Scientist: The target is a bacteriophage CI repressor N-terminal domain-containing protein from a Nitrospinota bacterium: MNTVKPAIRSAKLKTFKERLQYLIGDTKPYAWCKQVGIEKGLFQYYWQKGKIPKYENLLKIRNHTGCSLDWLMSGDGDPYPDRVEDMEAAVKKLTGHIDDQIDRLERMIDRLAKLKSKAEGLRKRR

The starting nanobody, numbered sequentially along its chain, is: QVQLVETGGGLVQPGGSLRLSCTASGFTISDDLVTWYRQAPGKQRELVAVISSDGDYTNYTDSVRGRFTISRDNTKNMVYLQMNSLKPEDTAVYYCNVQAEFSWGQGTQVTVSS

In silico complex, binder last:
Amino acid sequence: MNTVKPAIRSAKLKTFKERLQYLIGDTKPYAWCKQVGIEKGLFQYYWQKGKIPKYENLLKIRNHTGCSLDWLMSGDGDPYPDRVEDMEAAVKKLTGHIDDQIDRLERMIDRLAKLKSKAEGLRKRR
Amino acid sequence: QVQLVETGGGLVQPGGSLRLSCTASGFTISDDLVTWYRQAPGKQRELVAVISSDGDYTNYTDSVRGRFTISRDNTKNMVYLQMNSLKPEDTAVYYCNVQAEFSWGQGTQVTVSS
Repeated sequence: MNTVKPAIRSAKLKTFKERLQYLIGDTKPYAWCKQVGIEKGLFQYYWQKGKIPKYENLLKIRNHTGCSLDWLMSGDGDPYPDRVEDMEAAVKKLTGHIDDQIDRLERMIDRLAKLKSKAEGLRKRR
Repeated sequence: QVQLVETGGGLVQPGGSLRLSCTASGFTISDDLVTWYRQAPGKQRELVAVISSDGDYTNYTDSVRGRFTISRDNTKNMVYLQMNSLKPEDTAVYYCNVQAEFSWGQGTQVTVSS
């Protein structure tokens, strides 16, 4: 059976390096690693090489940044799910995220419907 | 020397458009998250837009959402910021940054003035 699935893309940061870059923001990287408690050489290994830290160092990153380890490791979900100040903003973002997912699904349904209609139109012209 | 070069700034009337470019010199940015920042006189530098290495993830600060579009062309080692419906509040020096080499460029001035 030949099933062709459309590519479904998640709008997420797909690499550990990018997620680390996101957490660092505009902080100088070596100042950031000092704040986190990670050695400069080990930080260079994670940051520039995109290597996943050992659990001990993942905890240091989480403890300093408040990020989700699930997000840090996978890119899925909210990077800062537990920020209290952001709770109301997170509700607004979650509502917006739900709306975005609905829009993506609607766009996918529209694209499939257009492909079906085009294919049916071509068969009818025979 | 590793450097980011911003271009495309200028003087424009409110409601106008500009397209900024960020070119990496001395390194390749195809694996990097790239961020546009801006800094108005007397204010802290603020994030404007971010784009993932493959371009699939983008995000914007609320004040520019719907007006600005970040994009990239990895074959040209470039990132762009399309700025539409410009407001006087958008007046700032704009910088791109990748956090790879501690490098900030000189920035490009955007001035929105009636």

Colleague: Every structure and binding outcome here is computed, not measured.

Scientist: In the binder's CDR2, S53 hydrogen-bonds to target E18 through both backbone and side chain. Is S53I tolerated?

Colleague: No, predicted affinity falls sharply, and no reliable pose emerges. Isoleucine lacks the hydroxyl and probably crowds the glutamate.

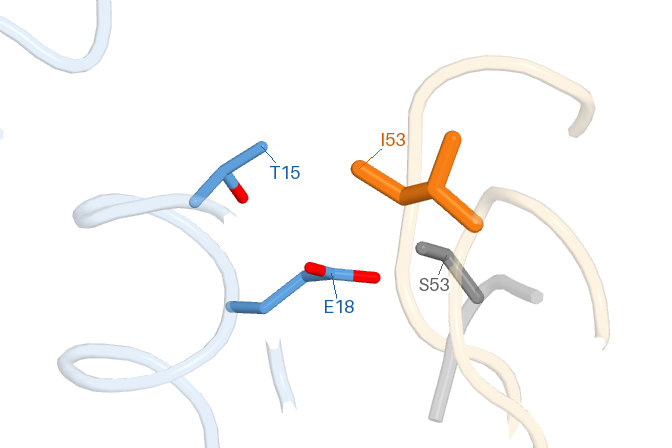
S53I beside target T15 and E18, with the old side chain gray, the new one orange and target residues blue. Here and below, any dashes link polar atoms that lie close in one sampled model; some don't hold up in repeat predictions, and the text doesn't count them.

Scientist: L33 in CDR1 rests against target L13, E18 and Q21, and its backbone bonds to Q21. Would L33T make binding worse or better?

Colleague: Far worse, by prediction, with no dependable placement. Threonine may be too small and polar for this patch.

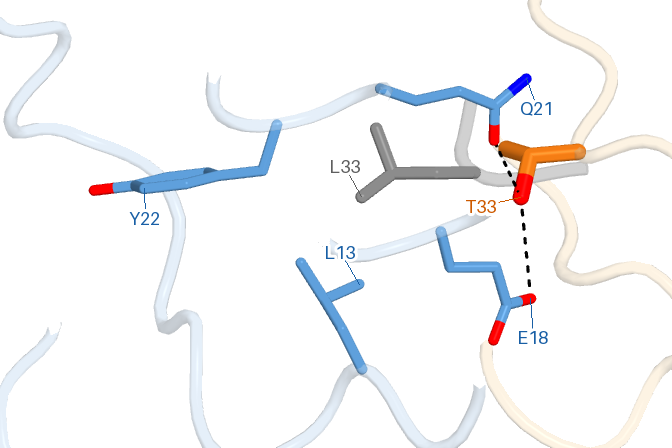
L33T among target L13, E18, Q21 and Y22.

Scientist: D54 in CDR2 forms a salt bridge with target K14. What's the effect of D54Y?

Colleague: Negative, and the predicted loss is large. The pose is uncertain, but tyrosine cannot supply the charge that presumably holds the lysine.

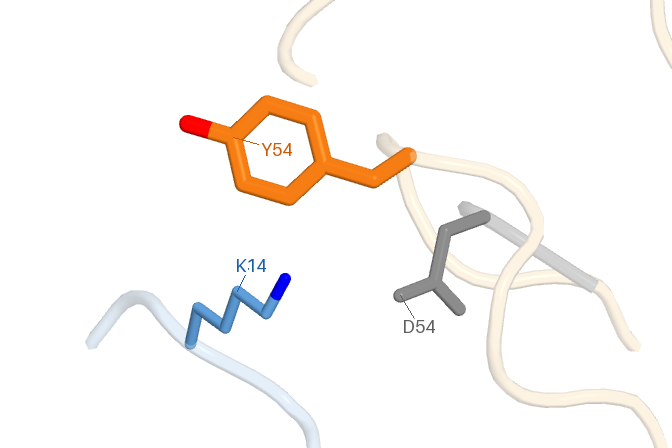
D54Y near target K14.

Scientist: Tell me whether D54N, at that same salt bridge, improves affinity.

Colleague: No, computed affinity drops steeply, again without a settled pose. Asparagine nearly matches aspartate's shape, suggesting that charge is what counts.

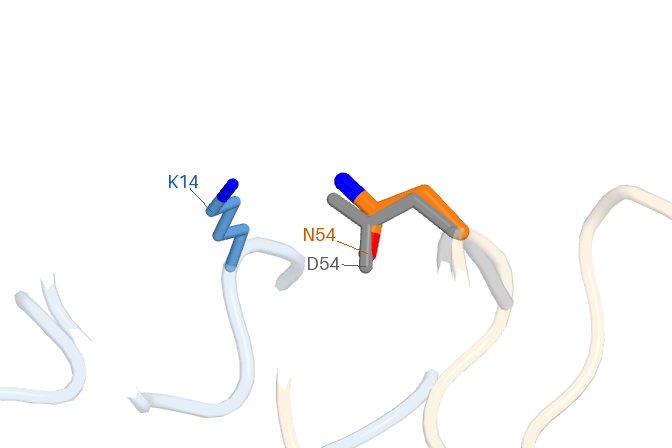
D54N overlaid on the earlier pose, near target K14.

Scientist: D32 in CDR1 pairs with the charge of target K17 and hydrogen-bonds to Q21. With D32Y, would the binder hold on more firmly?

Colleague: No, less firmly in the model. Tyrosine leans on K17 but loses both polar links, a likely cause. Elsewhere, binder E101 meets target Y30, while binder D56 loses its bridge to target R9.

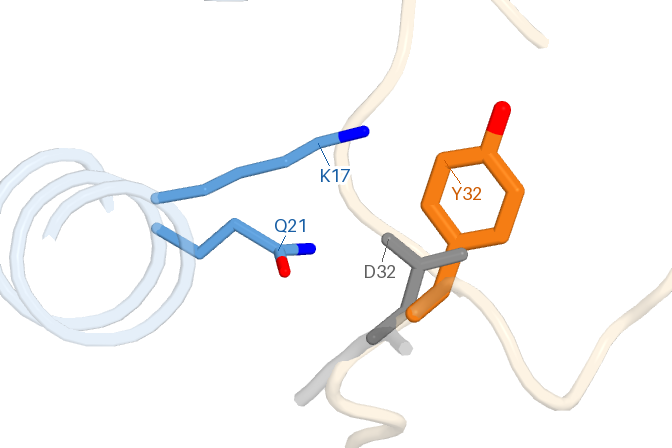
D32Y with target K17 and Q21.

Scientist: Back at the binder aspartate facing target K14, is D54T tolerated?

Colleague: No, much of the predicted affinity goes, and the placement is unclear. All three neutral replacements fare badly, strengthening the case for a negative charge.

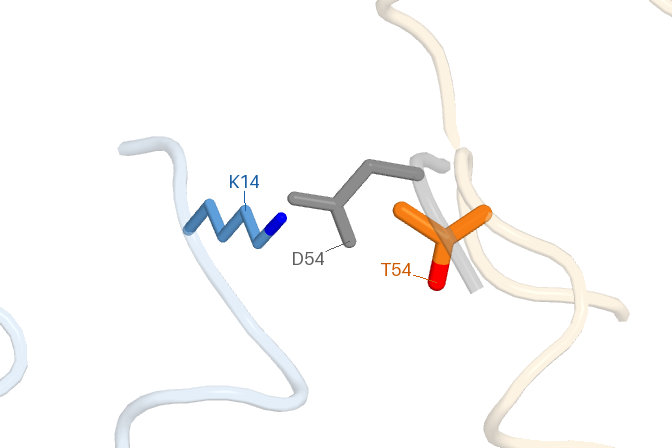
D54T beside target K14.

Scientist: Q99 in CDR3 hydrogen-bonds to the target backbone at G25 and T27 and contacts G25, P29 and W47. Would Q99E help or hurt?

Colleague: It hurts modelled binding badly, leaving no trustworthy pose. Glutamate lacks the amide's hydrogen-bond donor, and its charge may sit poorly near backbone carbonyls.

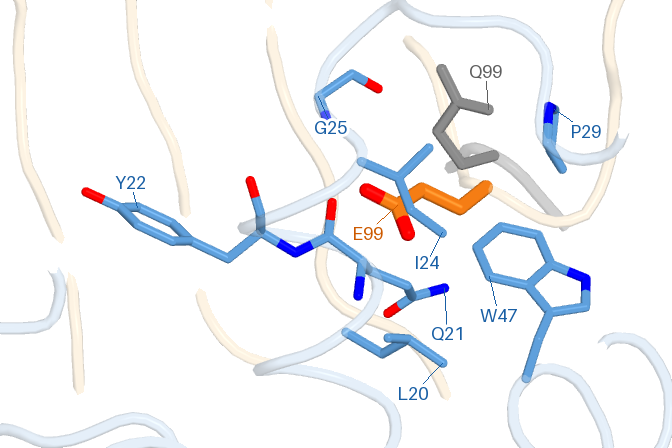
Q99E overlaid on the earlier pose, with target G25, P29 and W47.

Scientist: In CDR2, S52 grazes target L13 and E18, S53 bonds to E18, and Y57 lies along target A11, K12 and L13. What's the effect of S52I/S53Q/Y57S?

Colleague: Strongly negative for predicted binding. The candidate has no reliable pose, and the three swaps' effects cannot be separated.

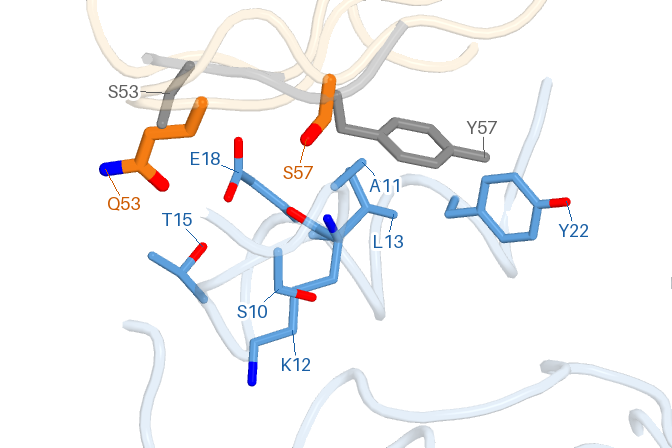
Y57S and S53Q overlaid on the earlier pose, near target A11, K12, L13 and E18.

Scientist: Does Y57I alone, against that target stretch from A11 to L13, improve affinity?

Colleague: No, expected affinity plunges and the docking is unresolved. A branched side chain perhaps cannot cover the stretch as a broad ring does.

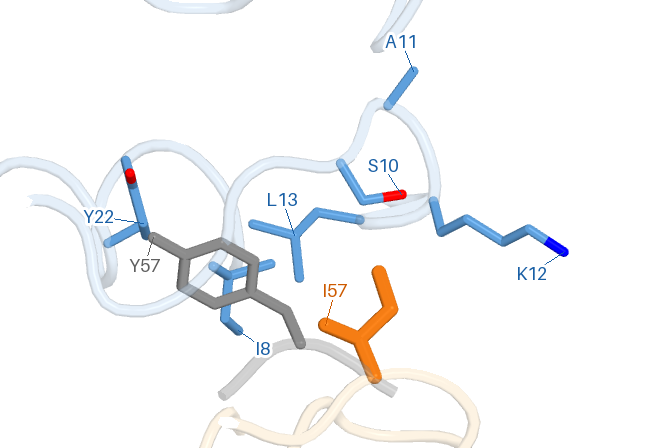
Y57I beside target A11, K12 and L13.

Scientist: V98 in CDR3 only brushes target Q21. Would V98Q give a firmer hold?

Colleague: No, the predicted hold is weaker, with no clear pose. Valine's faint contact doesn't explain the loss.

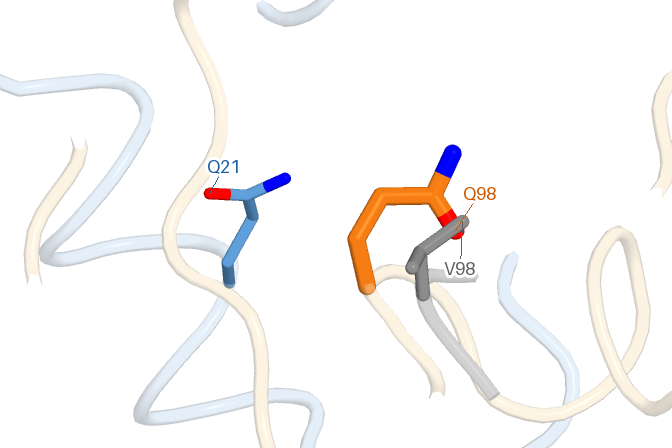
V98Q near target Q21.

Scientist: D56 in CDR2 bridges to target R9 and K14. Is replacing it along with those two CDR3 residues, as D56W/V98W/Q99L, tolerated?

Colleague: No, computed affinity falls a long way, and no convincing complex appears. Trading salt bridges and hydrogen bonds for hydrophobic bulk may be responsible, though no single swap can be blamed.

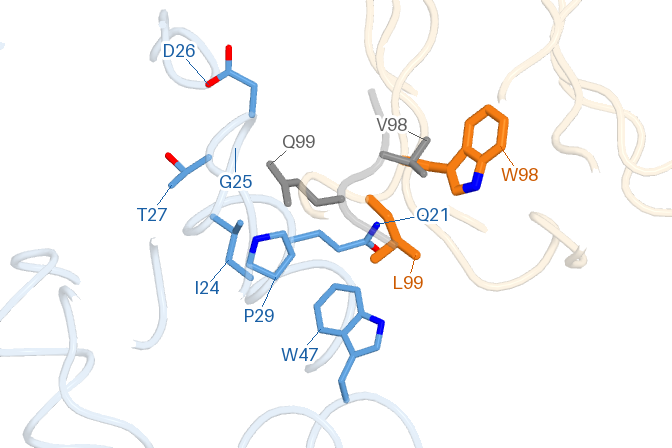
Q99L and V98W among target Q21, G25, T27, P29 and W47.

Scientist: F102 in CDR3 sits against target K28, P29 and Y30. Would S53I/D56Y/F102Y, which also alters the partners of target E18, R9 and K14, bind worse or better?

Colleague: Far worse in the prediction, with the pose undetermined. S53I is very damaging alone, so this says little about the other two.

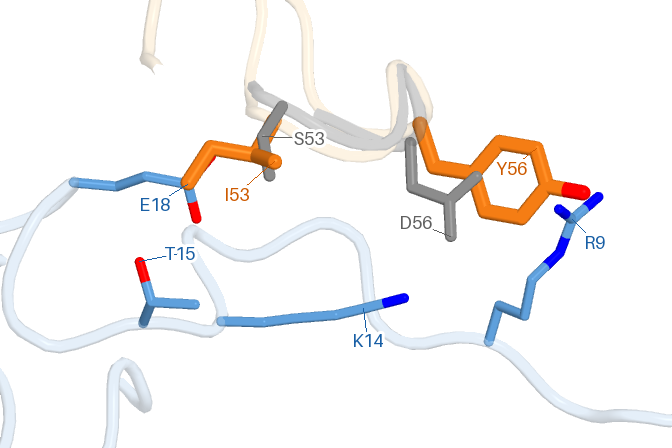
D56Y and S53I overlaid on the earlier pose, with target R9, K14, T15 and E18.

Scientist: V50 in CDR2 has no consistent target contact. What does V50Q do to binding?

Colleague: Positive, as predicted, so this candidate replaces the start as the working design. Glutamine just reaches target Y22, while binder D56 loses its bridge to target R9. The longer polar side chain may suit the tyrosine, but so light a touch hardly explains the gain.

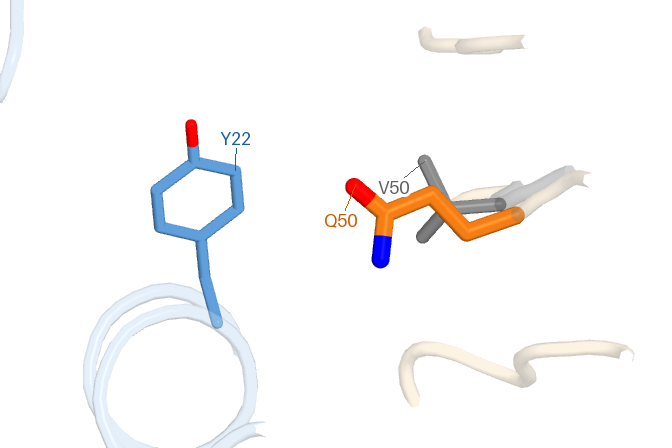
V50Q near target Y22.

Scientist: Returning to binder D32 and its links to target K17 and Q21, can you tell me whether D32N improves affinity?

Colleague: No, predicted affinity is about steady, and the working design keeps aspartate. Asparagine hydrogen-bonds to both partners. Set beside the tyrosine result, that suggests a small polar group matters more here than charge.

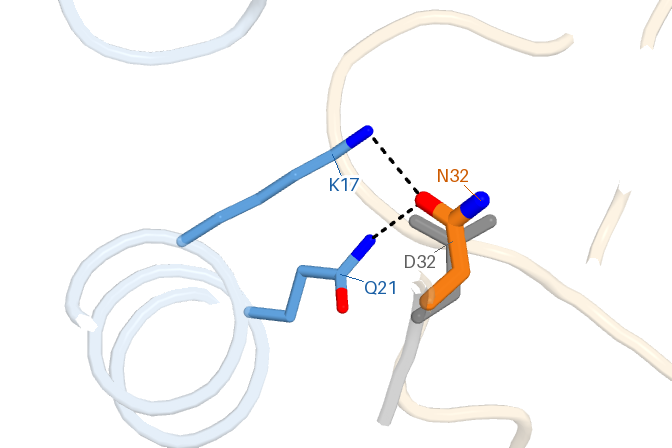
D32N with target K17 and Q21.

Scientist: V34 in CDR1 has no stable contact, and E101 in CDR3 now touches target Y30. With D32N/V34A/E101G, would the binder grip more firmly?

Colleague: Yes, more firmly by prediction, and all three swaps join the working design. Binder N32 bonds to target Q21, A34 still has no lasting contact, and G101 skims target G25, T27 and P29. Binder A100 gains packing with target I24, and F102 with target Y30 and W47. Meanwhile, hydrogen bonds from binder Y37 to target G25 and binder V98 to target Q21 disappear, as does binder Q99's contact with I24. Glycine might let CDR3 resettle, but no candidate isolates it.

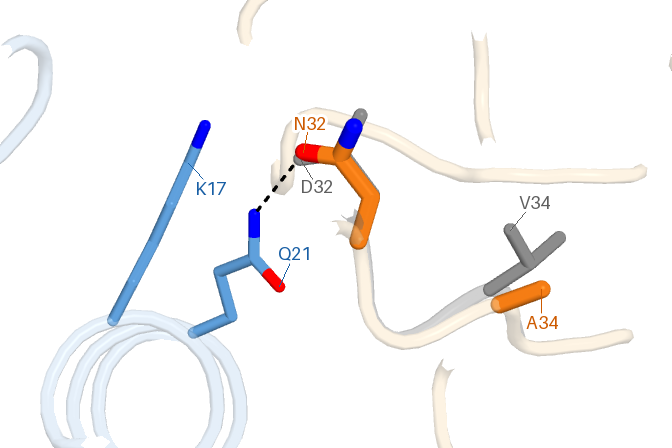
D32N and V34A, with target K17 and Q21.

Scientist: In CDR2, Q50 now rests on target Y22, S53 bonds to target E18, and Y57 covers target K12 and L13. Is Q50V/S53A/Y57S tolerated?

Colleague: No, modelled affinity drops heavily and the pose shifts. V50 grazes target I8 and A11. A53 contacts E18 but keeps only the backbone bond, while S57 touches target A11 and K12 and bonds to the latter's backbone. Binder L33 gains target L13, and binder F102 loses target F43. Giving up the amide, the S53 hydroxyl and the ring together probably outweighs the new contacts.

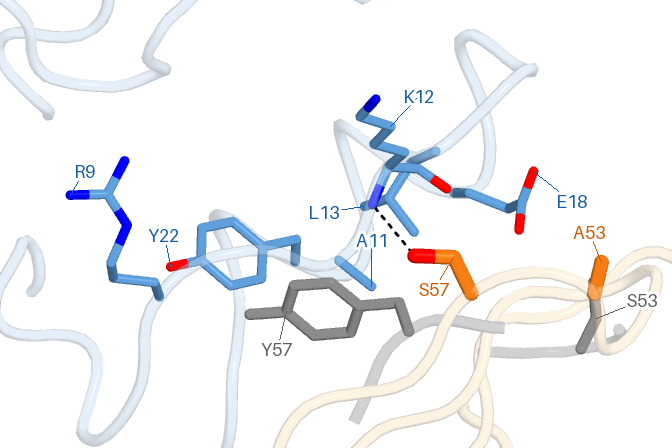
Y57S and S53A near target A11, K12, L13 and E18.

Scientist: Binder F102 currently lies against target P29, Y30, F43 and W47. Would F102Y alone make binding worse or better?

Colleague: Better, the model says, and it is carried forward. Tyrosine keeps only P29 and W47. Binder Q99 takes up contact with W47 as A100 loses it, and binder G101 gains a backbone-to-backbone hydrogen bond with target G25. The benefit may come from how the whole loop sits.

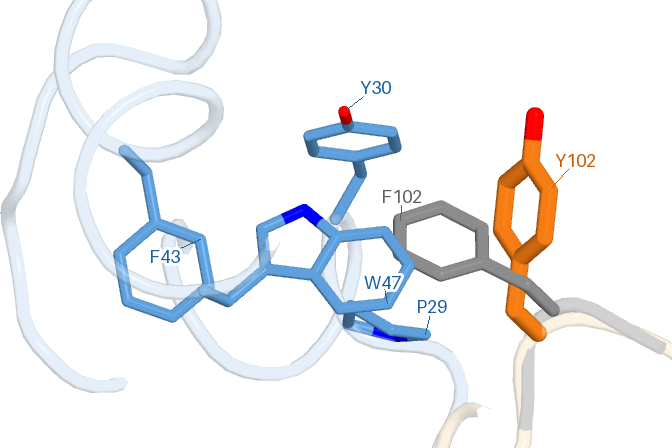
F102Y among target P29, Y30, F43 and W47.

Scientist: S52 in CDR2 makes only glancing contact with target L13 and E18. What's the effect of S52M?

Colleague: Negative, with a large predicted loss. Methionine presses against target L13, K14 and E18, so more contact need not help. Its bulk may disturb the neighboring polar interactions.

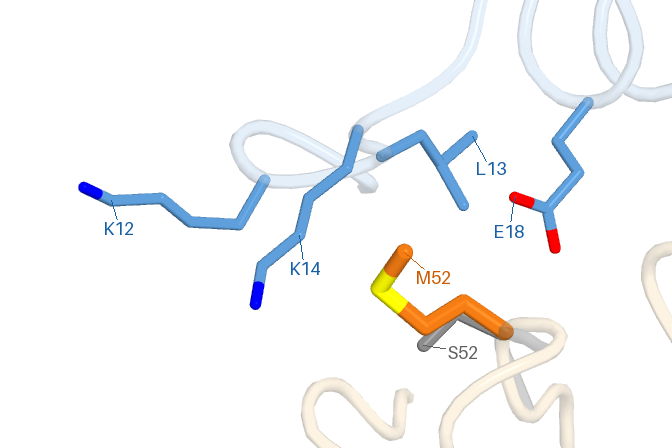
S52M beside target K12, L13, K14 and E18.

Scientist: Which design comes out best overall?

Colleague: The one carrying D32N/V34A/V50Q/E101G/F102Y, which has a confidently modelled interface and is predicted to bind far better than the start: QVQLVETGGGLVQPGGSLRLSCTASGFTISDNLATWYRQAPGKQRELVAQISSDGDYTNYTDSVRGRFTISRDNTKNMVYLQMNSLKPEDTAVYYCNVQAGYSWGQGTQVTVSS

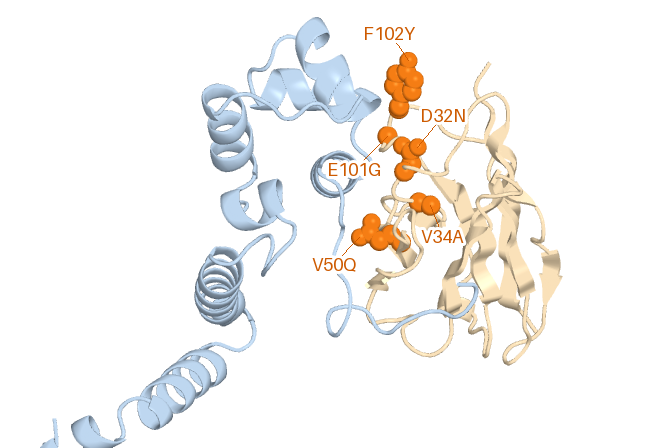
The final complex, with the target pale blue, the binder pale orange and side chains that differ from the start as orange spheres.

Scientist: What does this target want from a binder?

Colleague: In CDR2, the predictions favor small serines at 52 and 53 beside target E18, a negative charge at 54 facing target K14, and a ring at 57 along target A11 to L13. Binder D56 also pairs with K14, and glutamine at 50 reaches target Y22. In CDR1, they favor leucine at 33 against target E18, Q21 and Y22, and a small polar residue at 32. Binder D31 supplies the final design's bridge to target K17.

In CDR3, they favor glutamine at 99 by target W47 and tyrosine at 102 against target P29 and W47. Glycine at 101, introduced only in combination, bonds to the target backbone at G25 and T27. Framework Y37, R45 and W104 engage target D26, though no swap tests them.

The predictions argue against neutralizing binder position 54, adding bulk at 32, 52 or 53, shrinking 33 or 57, and placing glutamine at 98 or glutamate at 99.